Student: Here is a nanobody and its target, a STAS/SEC14 domain-containing protein from Hymenobacteraceae.

Target: MEQQVRLKKVFGDVFFTATRINNGSILYAQWFGVQSVETVKEGGYKMLDMIKEQPCAKLLNCNRNVVGSWDMALDWAESTWTPLMKEAGLRYLAQVLPSSFYATLTIESLIQHIGNDLEIRIFEDNEEAEAWLLSVGK

Starting nanobody: QVQLVEYGGGSVQAGGYLRLSCVASGSLSIFNILGWYRQAPGKERELVASITSGGSTNYADSVKGRFTISRDNAKNTVYLQMNSLKPEDTAVYYCAAAFLFLMPSIYWGQGTQVTVSS

How does the nanobody sit?

Tutor: Mostly through CDR3. With each chain numbered sequentially, rather than by an antibody scheme, binder L102 reaches among the target's W31, V40, M47, W76 and W81, while the backbone of binder L100 and F101 hydrogen-bonds to target Q95. CDR1 meets the helix bearing target L74 and E78, and CDR2 meets target Q112. Every structure here, and every gain, loss or tie, is a computed estimate rather than a measurement.

Student: What do the binder mutations G54->D, F99->Y and F101->E do?

Tutor: Together they are predicted to stabilize the complex, and this becomes the running best. In CDR3, E101 gives up the target's E78 and I114 but hydrogen-bonds to T82, while Y99 stays against target L74 and A77. D54, in CDR2, finds no lasting partner. The new hydrogen bond may help, but no mutation can be credited alone.

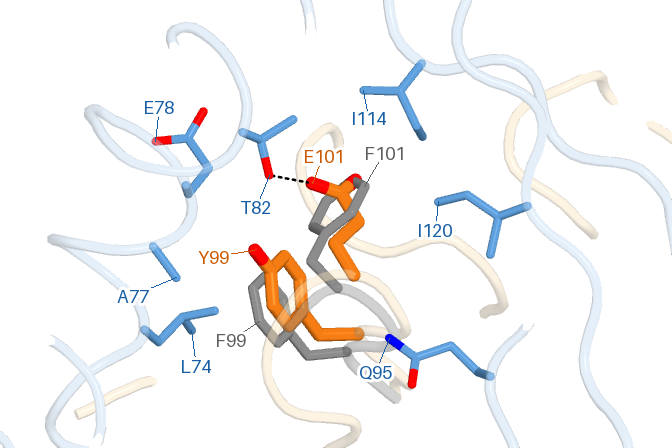
F101->E and F99->Y near target L74, A77 and T82, with old side chains gray, new ones orange and target residues blue. In every panel, a dashed line is a polar contact in that particular model; the text goes by what most predictions agree on, which may be fewer bonds.

Student: And L100->H with M103->V?

Tutor: Computed binding goes down sharply, and the variant cannot be placed reliably. Binder L100 lies against target I122, and M103 against W70, A73, L74 and A77. A polar histidine and a short, branched valine may suit these greasy surfaces poorly, though without a dependable structure that is a guess.

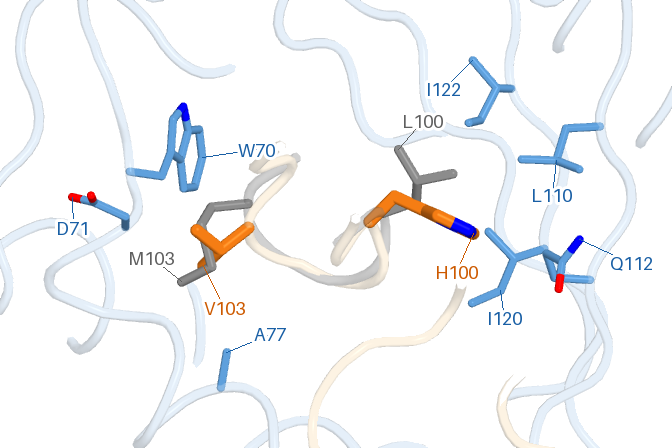
M103->V and L100->H, with target W70, A77 and I122.

Student: What about E101->L and P104->Y?

Tutor: This pair ranks higher and becomes the running best. Binder L101 loses the hydrogen bond to target T82 but adds L93 to its neighbors, plausibly a better match for a largely nonpolar site. Binder Y104 spreads over target L97, P98 and F101. Unlike proline it has a backbone NH, and its backbone now hydrogen-bonds to target N63.

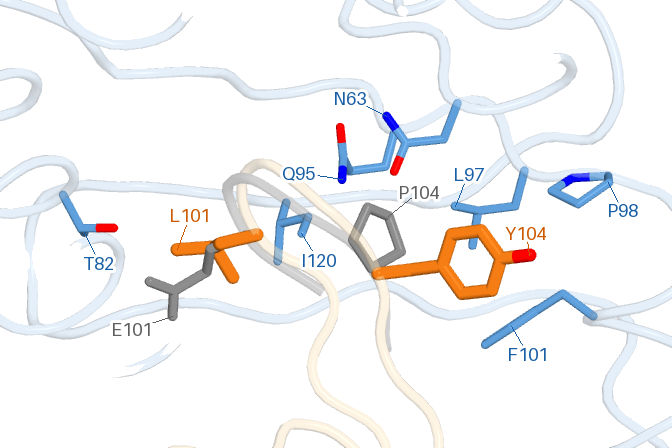
P104->Y and E101->L, with target N63, T82, P98 and F101.

Student: How does L100->F with Y104->P fare?

Tutor: The calculation disfavors it. Binder F100 reaches target L97, L110 and I122, but proline at 104 gives up target P98 and the backbone bond to N63. Those losses may outweigh whatever the phenylalanine adds.

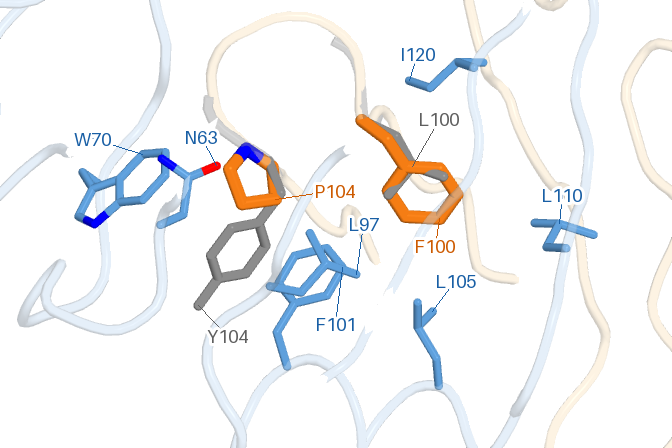
Y104->P and L100->F, with target N63, L97, F101 and L110.

Student: What happens with I30->W and L100->Y?

Tutor: They are predicted to be advantageous, and the running best takes both. In CDR1, W30 covers target L74, D75 and E78 and hydrogen-bonds to E78. Binder Y100 fills the space among target L97, F101, I120 and I122 and hydrogen-bonds to Q112. Each offers a broad ring with a polar group, which seems to suit nonpolar patches with polar rims. Binder S29 also gains a bond to target E78, and D54 one to the backbone of target H113.

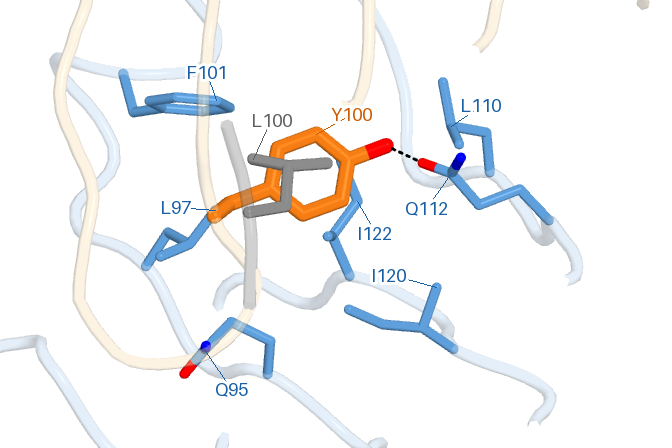
L100->Y among target L97, F101, Q112, I120 and I122.

Student: What does the step with W30->T and L102->V give?

Tutor: Computed binding goes down. Binder T30 still hydrogen-bonds to target E78 but loses D75. The shorter V102 no longer reaches target M47 or W76, and binder Y100 loses its backbone bond to Q95. Reduced coverage at either site could be responsible.

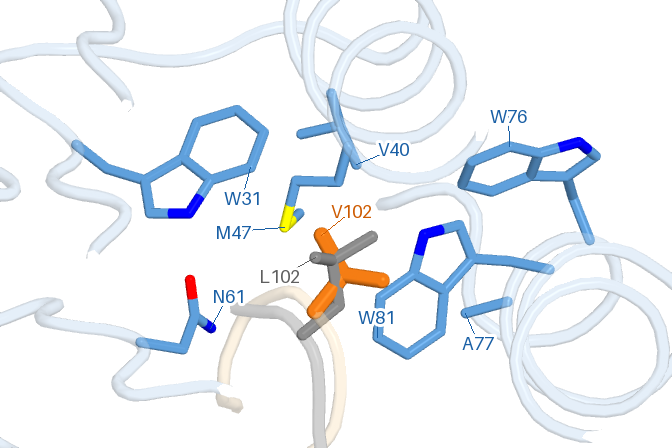
L102->V beside target W31, V40, M47, W76 and W81.

Student: And Y100->F, L102->V and S105->G?

Tutor: That combination is predicted to be tolerated, ranking about level, so the running best stays. Binder F100 keeps the nonpolar neighbors and adds target L110, but lacks the bond to Q112. V102 again falls short of target M47 and W76. G105 drops serine's bond to the backbone of target W70, which binder Y99 picks up. So valine at 102 can be accommodated, at least in this company.

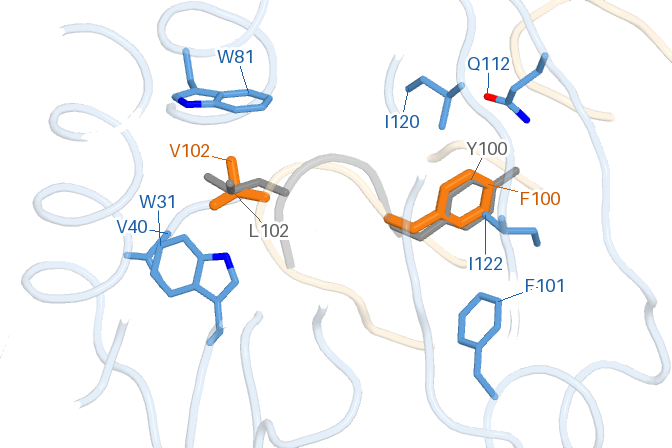
L102->V and Y100->F, with target W31, W81, F101 and Q112.

Student: What about W30->I, D54->G and Y100->L?

Tutor: Restoring these starting residues is predicted to destabilize the complex. Binder I30 loses target D75 and the bond to E78, G54 loses the bond to target H113, and L100 lets go of target L97, Q112 and I120. That supports the three replaced residues as a group, without showing which matters most.

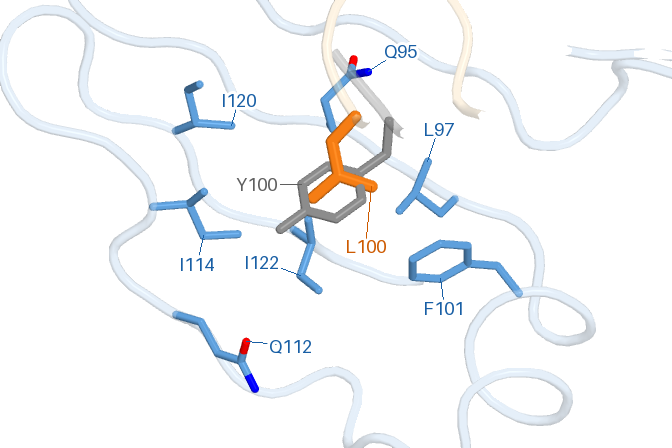
Y100->L, with target L97, F101, Q112, I120 and I122.

Student: What do S29->A and S53->G change?

Tutor: Computed binding stays about the same, and the running best is kept. Binder S29's hydrogen bond to target E78 disappears, as do those from binder S53 and N32 to target Q112. Such peripheral bonds may be worth little because water can replace them.

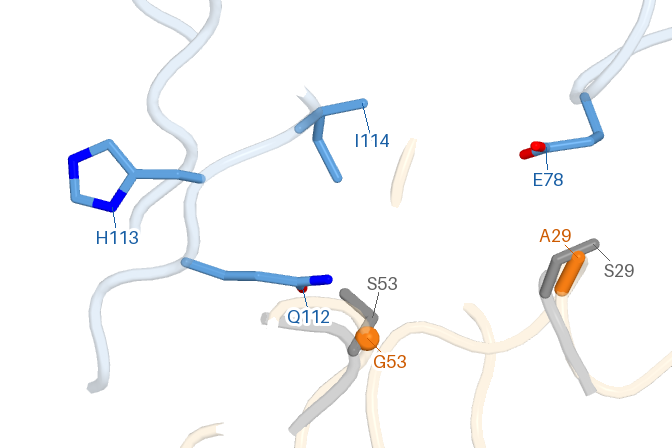
S53->G and S29->A near target E78 and Q112.

Student: How about L102->V with Y104->P?

Tutor: The pair is predicted to be severely damaging. Binder V102 loses target V40, M47 and W76 and its backbone bond to N63, while P104 leaves target L97. Since valine is tolerated in another combination, the proline may be the larger problem, or the two may loosen CDR3 together.

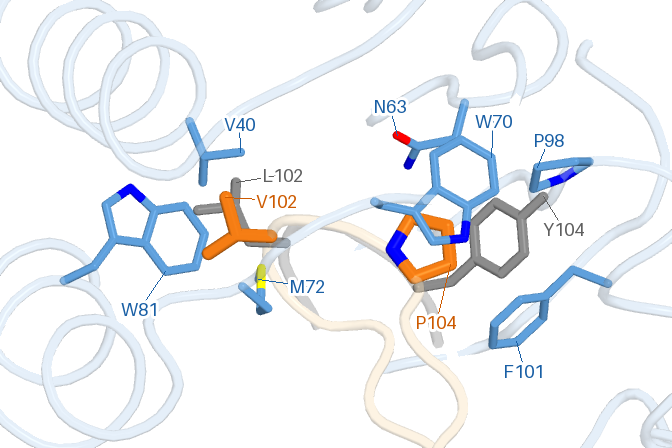
L102->V and Y104->P, with target V40, N63, W81 and F101.

Student: And W30->R with Y104->A?

Tutor: It ranks far lower. Binder R30 forms salt bridges with target D75 and E78, but A104 keeps only target F101, abandoning N63, L97 and P98. Exposed charge pairs often gain little, and here they may be unable to offset the loss of the rings.

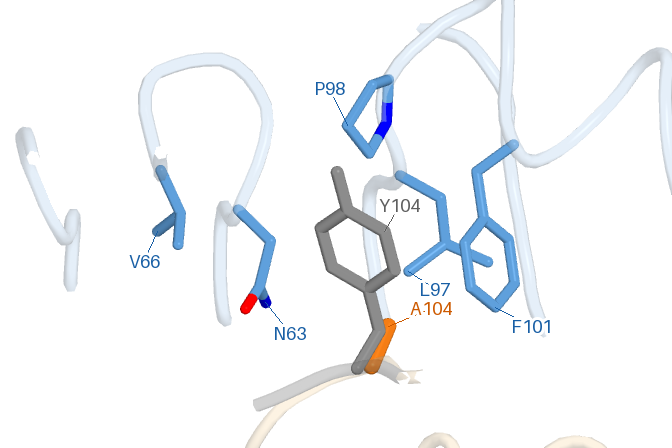
Y104->A, with target N63, L97, P98 and F101.

Student: What comes of L102->D and S105->L?

Tutor: The calculation strongly disfavors them and settles on no trustworthy arrangement. Aspartate at binder 102 would put a charge into the target's hydrophobic pocket, a likely cause. Leucine at binder 105 would also remove serine's bond to the backbone of target W70 and might crowd that loop.

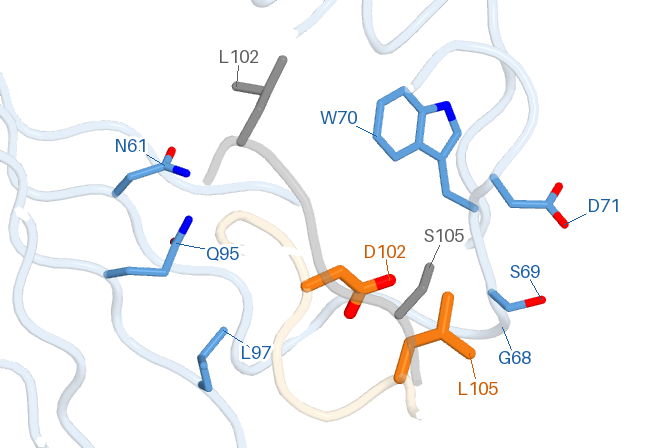
L102->D and S105->L laid onto the earlier design's pose, near target N61, W70 and Q95.

Student: What about T52->R and Y100->W?

Tutor: Computed binding goes down. In CDR2, R52 gains contact with target L110. Binder W100 touches it too, but loses target I120 and Q112, while binder D54 parts from Q112 and H113. The bulkier side chains may disturb that edge of the interface.

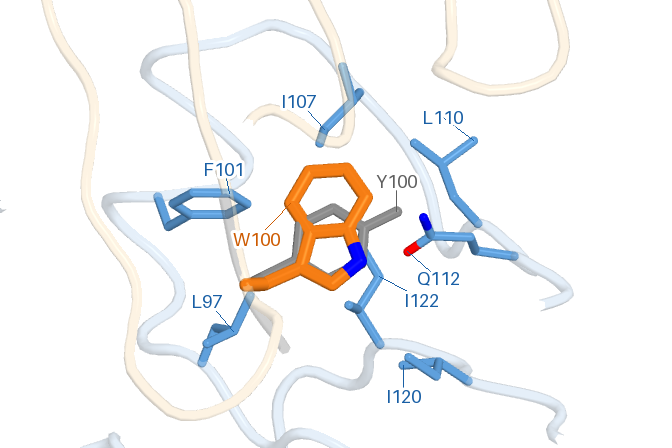
Y100->W, with target L110, Q112, I120 and I122.

Student: And L101->F with Y107->P?

Tutor: This step ranks lower. Binder F101 lies against target I114 and I120 instead of leucine's partners W81, T82 and L93, and P107 loses tyrosine's contact with target D71. The ring may fit leucine's recess poorly, or proline may strain the end of CDR3.

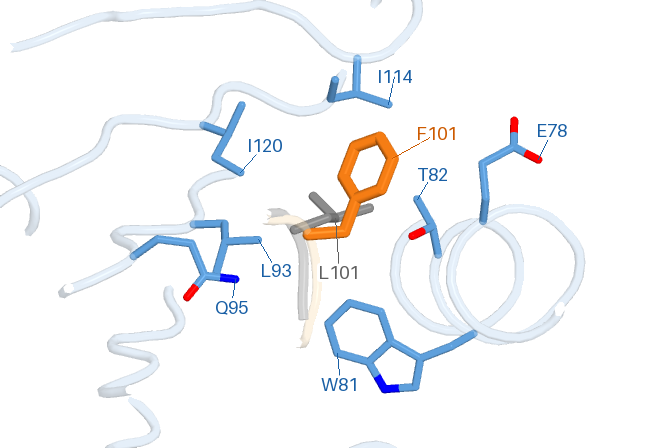
L101->F, with target W81, T82, L93, I114 and I120.

Student: How do F31->I, L102->V and Y104->P fare?

Tutor: They are predicted to destabilize the complex greatly. Of the target's pocket residues, binder V102 retains only W81, and P104 loses target P98. Binder F31 only grazes target L74 to begin with, and the two CDR3 mutations rank far lower without I31, so they probably account for the drop.

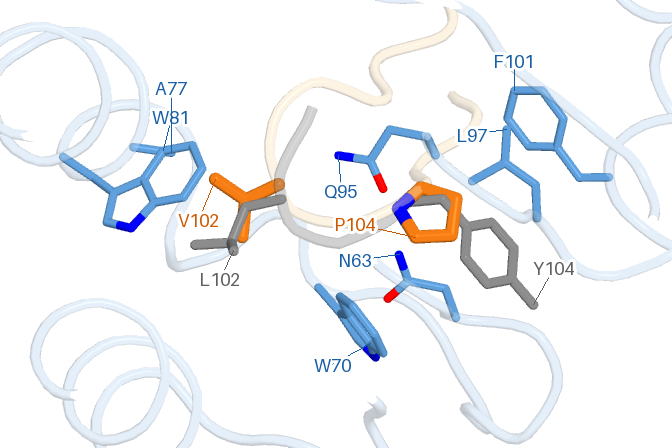
L102->V and Y104->P, with target N63, W81, L97 and F101.

Student: What happens with W30->G and A98->L?

Tutor: They are predicted to be damaging. Binder G30 hydrogen-bonds to target E78 through its backbone but leaves L74 and D75 uncovered. In CDR3, L98 adds contact with target L105, while binder Y37 loses its bond to that residue's backbone. Either the missing ring or crowding by leucine could explain the result.

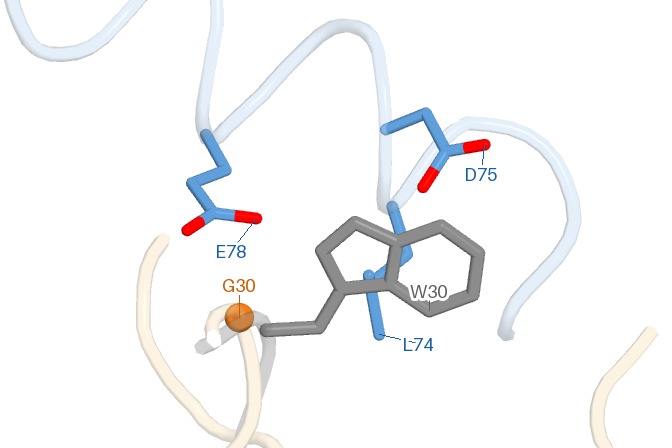
W30->G beside target L74, D75 and E78.

Student: Which design comes out best overall?

Tutor: The running best established by I30->W and L100->Y, which also carries G54->D, F99->Y, F101->L and P104->Y. It ranks far higher than the start, and its interface is predicted with confidence.

Final nanobody: QVQLVEYGGGSVQAGGYLRLSCVASGSLSWFNILGWYRQAPGKERELVASITSDGSTNYADSVKGRFTISRDNAKNTVYLQMNSLKPEDTAVYYCAAAYYLLMYSIYWGQGTQVTVSS

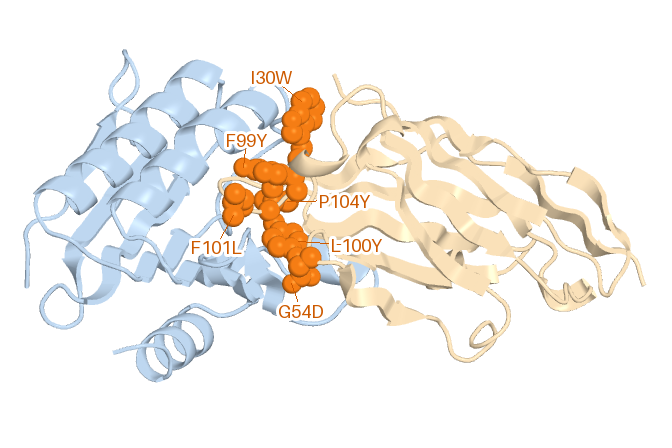
The whole final complex, with the target pale blue, the binder pale orange and side chains that differ from the start as orange spheres.

Student: So what does this target want from a binder?

Tutor: The predictions favor a largely hydrophobic CDR3, held by backbone hydrogen bonds to target N61, N63 and Q95. At binder 100 they favor tyrosine against target L97, F101, I120 and I122, with phenylalanine tolerated in one combination. Leucine suits 101, beside target W81, T82 and L93, and also 102, where it reaches deeper into the pocket than valine. The best design keeps methionine at 103 against target V40 and W70, and tyrosine at 104 over target L97, P98 and F101. Outside CDR3, tryptophan at binder 30 is favored over the target's L74 to E78 stretch, while the serine bonds from binder 29 and 53 look dispensable.

The calculation disfavors variants with charge at binder 102, proline or alanine in place of Y104, histidine or tryptophan at 100, or W30 replaced. Since these mutations all come with others, the patterns are firmer than the verdict on any single residue.